The binder, an antibody Fv, covered the C-terminal helix and adjoining strands of the ribonuclease P protein component from Myxococcota, a surface mixing arginines, polar side chains and hydrophobic patches. All structures and binding effects were computed, and none was tested experimentally.

Target sequence: MRLRRRGEFLAVQGGGTKLHGRHILAIAQRQAEPGPRGRLGLTVTKKVGNAVVRNRIKRLLREWLRLHGWVPTGWDVVLVAKDSAARQLHPDDFATDLTRILRQLT

Starting Fv: VH: EVQLVESGGGLVQPGGSLRLSCAASGFTSSRSIMHWVRQAPGKGLEWVASINTFSGNTYYADSVKGRFTISADTSKNTAYLQMNSLRAEDTAVYYCAREPNPQSPGDPDYIAYWGQGTLVTVSS VL: DIQMTQSPSSLSASVGDRVTITCRASQSIGNFLAWYQQKPGKAPKLLIYSATSLQSGVPSRFSGSRSGTDFTLTISSLQPEDFATYYCQQSGGLSQPPTFGQGTKVEIK

Folding the sequences together gives this model.
Amino acid sequence: MRLRRRGEFLAVQGGGTKLHGRHILAIAQRQAEPGPRGRLGLTVTKKVGNAVVRNRIKRLLREWLRLHGWVPTGWDVVLVAKDSAARQLHPDDFATDLTRILRQLT
Amino acid sequence: EVQLVESGGGLVQPGGSLRLSCAASGFTSSRSIMHWVRQAPGKGLEWVASINTFSGNTYYADSVKGRFTISADTSKNTAYLQMNSLRAEDTAVYYCAREPNPQSPGDPDYIAYWGQGTLVTVSS
Amino acid sequence: DIQMTQSPSSLSASVGDRVTITCRASQSIGNFLAWYQQKPGKAPKLLIYSATSLQSGVPSRFSGSRSGTDFTLTISSLQPEDFATYYCQQSGGLSQPPTFGQGTKVEIK
Repeated sequence: MRLRRRGEFLAVQGGGTKLHGRHILAIAQRQAEPGPRGRLGLTVTKKVGNAVVRNRIKRLLREWLRLHGWVPTGWDVVLVAKDSAARQLHPDDFATDLTRILRQLT
Repeated sequence: EVQLVESGGGLVQPGGSLRLSCAASGFTSSRSIMHWVRQAPGKGLEWVASINTFSGNTYYADSVKGRFTISADTSKNTAYLQMNSLRAEDTAVYYCAREPNPQSPGDPDYIAYWGQGTLVTVSS
Repeated sequence: DIQMTQSPSSLSASVGDRVTITCRASQSIGNFLAWYQQKPGKAPKLLIYSATSLQSGVPSRFSGSRSGTDFTLTISSLQPEDFATYYCQQSGGLSQPPTFGQGTKVEIK
């Protein structure tokens, strides 16, 4: 399940709680009307790299989440890749960040 | 400075009840993972219960499930442990403990802050 | 549940000795392991977090290492103030309860 609209992204970014990792910032907000699954937004700034690099990072983050239980139920989460994410080539490179961040939602 | 202060320990008969309190000061008040950890005389550390005040979820050791209830009042920056149906093997020093809020990289899922403990004695 | 097997249960050593304490996790916990020192009548004190990172204010004679599911706390040159009991603790990922090793009592000769 993904955040689909700019308004949904902006609502989380404006009202959510910031949770920091080394390569990833997460902004988390509890769903006002909880659905059956958590929702994911991904943002990778242009400073991280070109479109190929940015899309690779998004793919690595989604794949890790898919393999590890997705975004916790009841939550909307926007993940923001920091500049240092450009050098991370494998899903495991984000595992520590994502584990520490998502632990706060469980 | 940050502090955790436990209270509510004492002597109680088997089958009795006690409520422990853990007052926190110097922390950001609404988002934490808090634990109760106990230590029987001459024994090691045993995790008892946790509350994640960000998610609202609670977790319990099998040895206390159904008998103990952890809760928090974030407006008072206080966690509680309601202990019912107490047994002699529950005799221990009960520590309140808190994880750091992960506001920066490398801040953790480890227990960095501990109170001084409160003694619970369950004896006839 | 993840079990932590800590060894030895106790040891005696002289000032200046190198002391090694080990913990083994029953399954993979990554680097999510901490080491604590506890002196009689006191709350535990964090020494090492994330398996190898030294907590602020802890002397550099303390170090942690990991090989797979085996974790080691080393005191390179034991000091009189290091008389204590040491515990490992895993935090183990998203929803794992914290679990402590049984403890190692270090006695100074």

Numbering is sequential along each chain. HC and LC mark the binder's heavy and light chains, and unprefixed residues belong to the target. Each round was compared with the parent sequence, the best design up to that point.

Round 1 tested HC F54D/D109G. HC F54, in CDR-H2, had packed against T17, W75 and L105, while HC D109, in CDR-H3, grazed R100 and R103. On a first computed look, the pair seemed to hurt binding severely. No reliable pose emerged, possibly because an acid suited the hydrophobic patch poorly, although the glycine may have contributed.

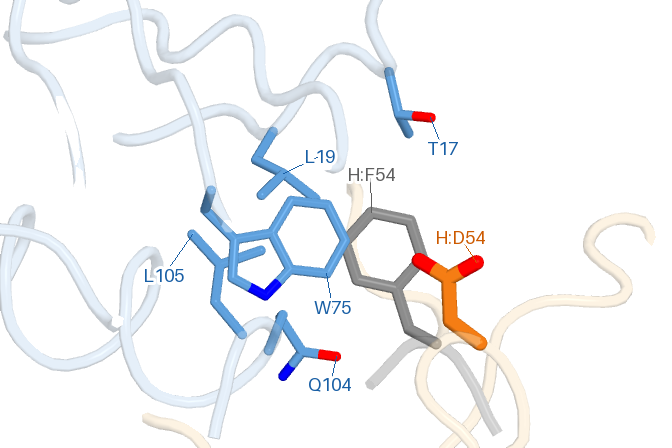
HC F54D overlaid on the parent pose, with the old side chain gray, the new one orange, and target residues including T17, W75 and L105 blue. Here and below, any dashes link polar atoms that lie close in one sampled model; the text follows the consensus of the predictions, so the two can differ.

Round 2 combined HC F54L with LC L94M. HC F54 had covered the same patch, and LC L94, in CDR-L3, lay against T99, L102 and R103. Predicted engagement of the target persisted essentially unchanged. The leucine packed only on W75, while the methionine kept L102 and R103 and hydrogen-bonded to T106 through its backbone. Retaining hydrophobic character probably sufficed, but neither mutation was kept.

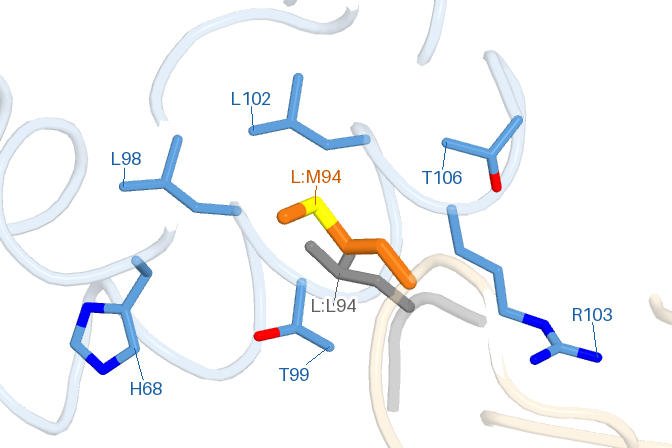
LC L94M with target T99, L102, R103 and T106.

Round 3 introduced HC N52F/D107T. HC N52, in CDR-H2, had hydrogen-bonded to the backbone of R103, Q104 and T106, and HC D107, in CDR-H3, skimmed R100. Per the model, binding moved sharply downward, and the pose was uncertain. Phenylalanine cannot make those side-chain hydrogen bonds, a plausible cause alongside the lost acid.

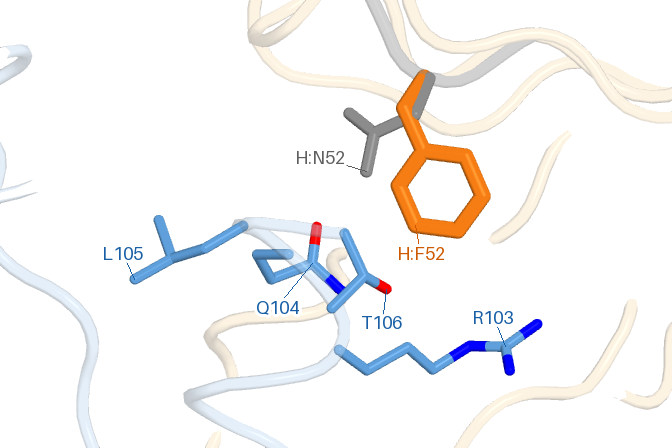
HC N52F overlaid on the parent pose near target R103, Q104 and T106.

Round 4 examined HC R31A/G56Q. HC R31, in CDR-H1, had packed on and hydrogen-bonded to T17, while HC G56 hardly reached R30. The predicted effect on binding was a reduction. Without a dependable pose, losing the T17 contact and stiffening CDR-H2 both remained possible explanations.

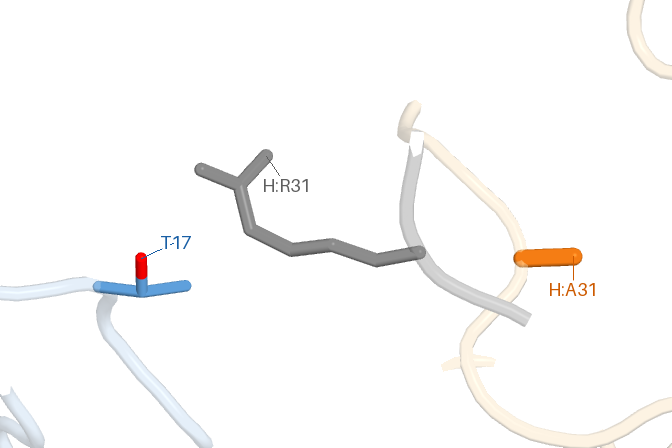
HC R31A beside target T17.

Round 5 tested HC I33Y/P105E. HC I33, in CDR-H1, had only brushed R103 and Q104, and HC P105, in CDR-H3, rested on R22. Here the mutations raised predicted binding, and both entered the parent sequence. The tyrosine packed on R103 and hydrogen-bonded to the backbone of R103 and T106, whereas the glutamate made no stable contact. HC D107 also gained a salt bridge to R100. The tyrosine's reach and hydroxyl were a likely, though not isolated, source of the gain.

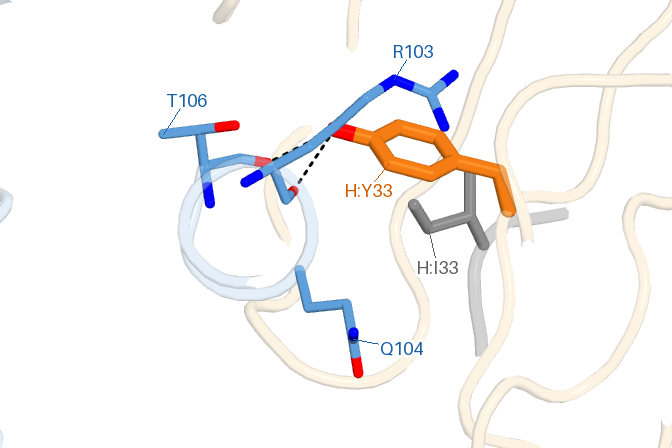
HC I33Y with target R103, Q104 and T106.

Round 6 combined HC N52L/Q103N with LC S50N/L94E. HC N52 had bonded to the target backbone, HC Q103 grazed K18, LC S50 hydrogen-bonded to R100, and LC L94 packed on T99, L102 and R103. Carrying these mutations, the binder was predicted to bind far worse than the parent sequence. No credible pose resulted. Removing a hydrogen-bonding amide and placing charge at a hydrophobic contact were both suspects.

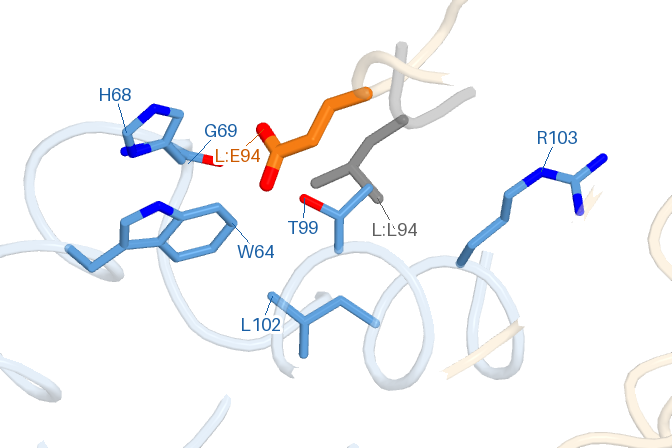
LC L94E overlaid on the parent pose near target T99, L102 and R103.

Round 7 introduced HC N52R/D107E, replacing the backbone-bonding asparagine and the aspartate paired with R100. At first pass, the change seemed to hurt modeled binding. The glutamate preserved the salt bridge. The new arginine hydrogen-bonded to T106 and the R103 backbone but brought positive charge close to R103, and HC Y33 lost its bond to that residue. Repulsion and crowding may have been responsible.

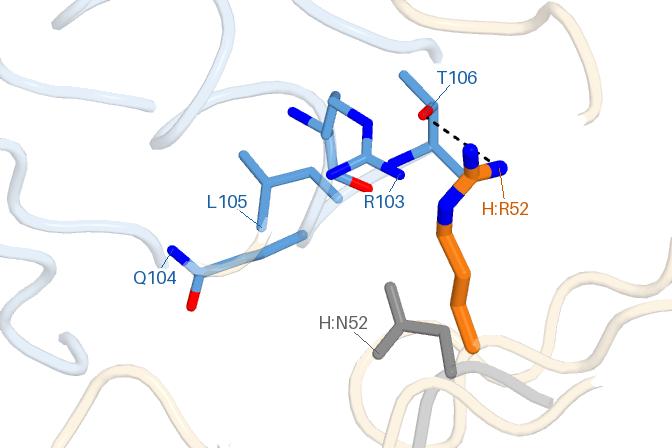
HC N52R with target R103, Q104 and T106.

Round 8 paired HC P108Y with LC S91V. HC P108, in CDR-H3, had packed on R100, and LC S91, in CDR-L3, lightly contacted R103. Computed engagement stayed about the same, and the pair was not retained. The tyrosine still packed on R100, and the valine's backbone hydrogen-bonded to R103, apparently adding little.

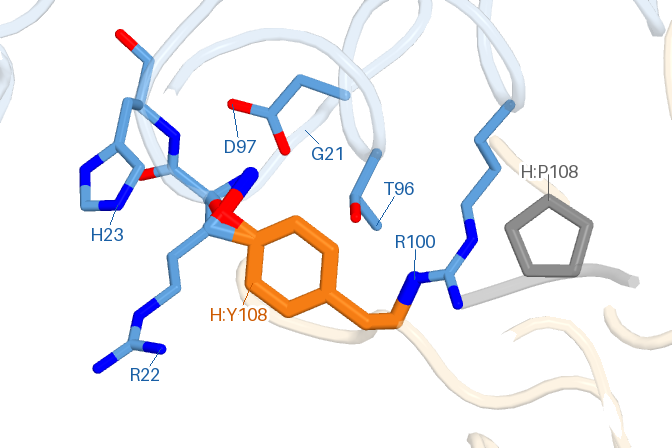
HC P108Y near target R22, D97 and R100, with the earlier binder overlaid on the new pose.

Round 9 examined HC R31K/P102F. HC R31 had rested on T17, and HC P102, in CDR-H3, on Q104. Modeled binding moved upward, and both mutations were carried forward. The lysine only grazed T17, which HC Q103 now packed against, and the phenylalanine remained on Q104. The larger ring may have covered it better, but the contacts did not clearly explain the gain.

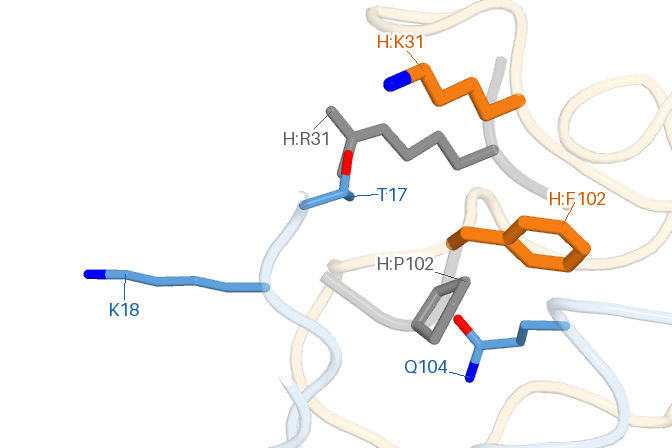
HC R31K/P102F with target T17, K18 and Q104.

Round 10 combined HC Y33I with LC F32E. HC Y33 had bonded to the backbone of R103 and T106, and LC F32, in CDR-L1, lay across T96, T99 and R100. The computed effect was a large reduction in binding. The isoleucine packed on R103 without hydrogen bonds, and the glutamate found no lasting partner. Both aromatic side chains may have mattered.

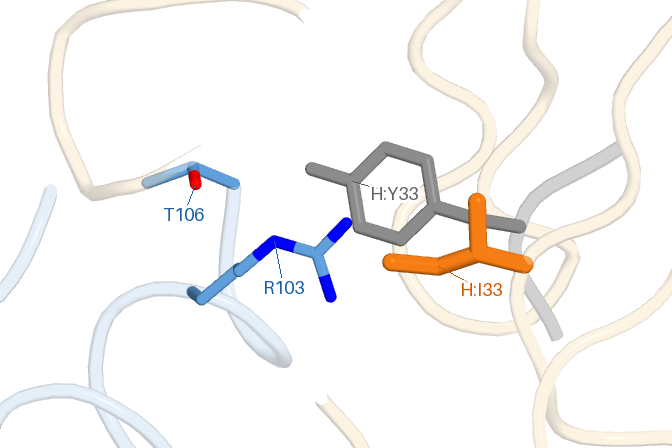
HC Y33I with target R103 and T106.

Round 11 tested HC D109E with LC S91G. HC D109 had packed on R100 and R103 and formed a salt bridge with R100, while LC S91 brushed R103. Here predicted binding held steady, and the parent sequence stood. The glycine made no stable contact, but the glutamate kept the bridge, suggesting that charge mattered more than length.

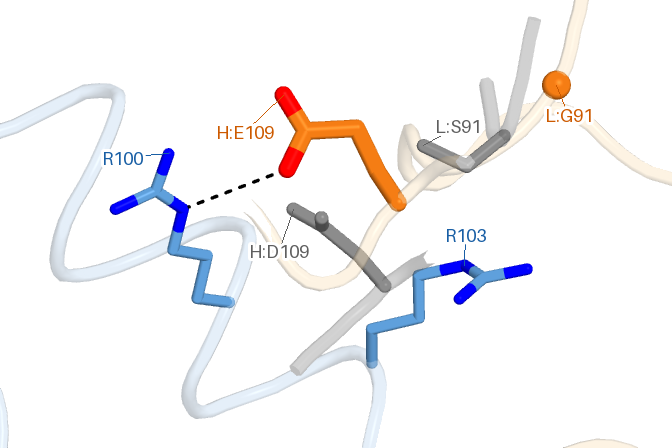
HC D109E and LC S91G with target R100 and R103.

Round 12 introduced HC Y59W/E99D. HC Y59, in CDR-H2, had packed on T106 and bonded to its backbone, and HC E99, in CDR-H3, formed a salt bridge with R103. This variant was expected to bind far worse than the parent sequence. The tryptophan kept only the packing, and the shorter aspartate scarcely reached R103. HC Y33 also lost its T106 bond. A new bridge from HC D109 to R103 apparently could not compensate.

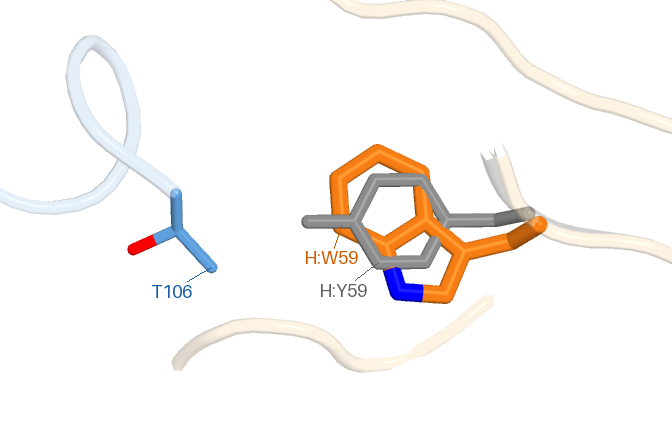
HC Y59W beside target T106.

Round 13 combined HC S104T/P108R with LC S91V/G93F. HC S104 had no stable contact, HC P108 now lay on Q104, and LC S91 and LC G93 grazed R103 and T99, respectively. On an initial computed look, the set seemed to help binding, and all four were kept. The arginine hydrogen-bonded to Q104 and the H20 backbone and packed on R100 despite their like charges. The phenylalanine packed on T99, the valine's backbone bonded to R103, and the threonine remained free. HC D109 additionally bridged to R103. Since the valine had brought no gain in round 8, the arginine and phenylalanine were likelier contributors.

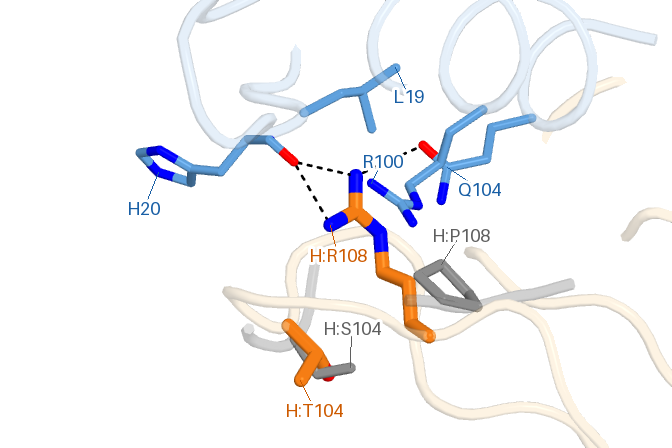
HC S104T/P108R with target H20, R100 and Q104.

Round 14 paired HC H35D with LC V91D. HC H35, in CDR-H1, had skimmed R103, to which the LC V91 backbone was bonded. Predicted engagement waned markedly. Neither aspartate formed a salt bridge, the backbone bond disappeared, and HC D107 lost its bridge to R100. Unpaired acids may have been costly to bury.

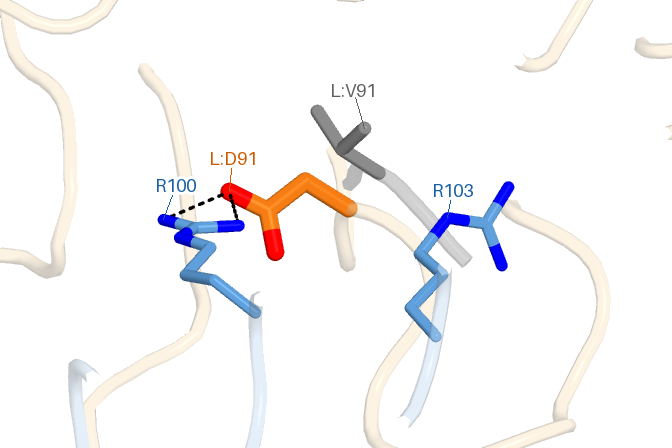
LC V91D with target R100 and R103.

Round 15 examined HC S55E/D107S. HC S55, in CDR-H2, had lightly touched R30, W75, L105 and T106, while HC D107 paired with R100. Per the model, binding fell steeply. The glutamate gained a salt bridge to R30 and a hydrogen bond to W75, but the serine hardly contacted R100, and binder packing on T17 and H20 was reduced. These losses probably outweighed the additions.

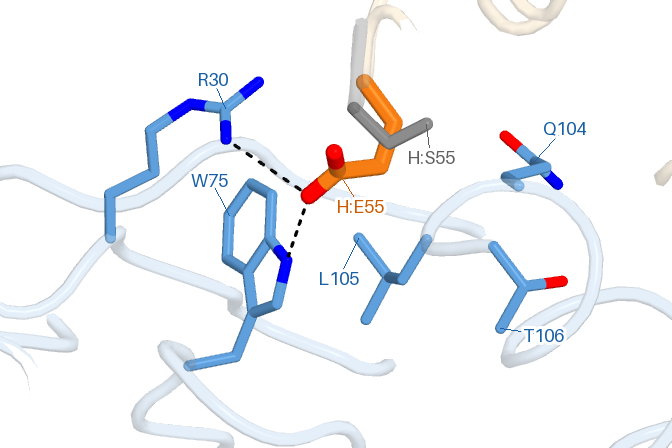
HC S55E with target R30, W75, L105 and T106.

Round 16 tested HC R108G/D109Y. HC R108 had contacted H20, R100 and Q104, and HC D109 bridged to R100 and R103. The predicted effect on binding was a large reduction. The glycine made no stable contact. The tyrosine packed on both target arginines and bonded to the backbone of T99 and R100, which apparently could not replace the lost interactions.

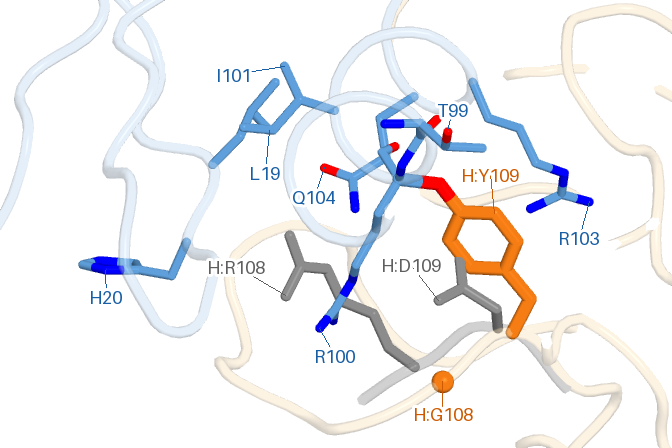
HC R108G/D109Y with target H20, T99, R100, R103 and Q104.

The best design came from round 13 and carried HC R31K/I33Y/P102F/S104T/P108R and LC S91V/G93F. It had a confidently modeled interface and was predicted to bind far better than the starting Fv.

Final Fv: VH: EVQLVESGGGLVQPGGSLRLSCAASGFTSSKSYMHWVRQAPGKGLEWVASINTFSGNTYYADSVKGRFTISADTSKNTAYLQMNSLRAEDTAVYYCAREPNFQTEGDRDYIAYWGQGTLVTVSS VL: DIQMTQSPSSLSASVGDRVTITCRASQSIGNFLAWYQQKPGKAPKLLIYSATSLQSGVPSRFSGSRSGTDFTLTISSLQPEDFATYYCQQVGFLSQPPTFGQGTKVEIK

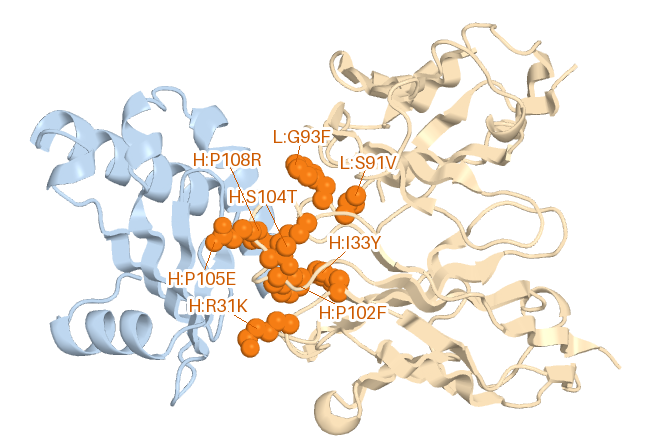
The final complex, with the target pale blue, the binder pale orange, and side chains that differ from the start as orange spheres.

Because mutations were always combined, individual preferences remained inferences. The predictions favored acids positioned to reach R100 and R103: glutamate at HC 99 and carboxylates at HC 107 and HC 109. They favored hydrogen-bond donors for the exposed backbone from R103 to T106, supplied by HC Y33, HC N52, HC N57 and HC Y59, and an arginine at HC 108 reaching H20 and Q104. Hydrophobic side chains suited HC 54 against W75, HC 102 against Q104, and LC 32, LC 93 and LC 94 around T99. The predictions argued against replacing HC N52 with hydrophobic or basic residues, shortening or removing the paired acids, and adding acids at hydrophobic contacts or where they found no partner, even beside a target arginine.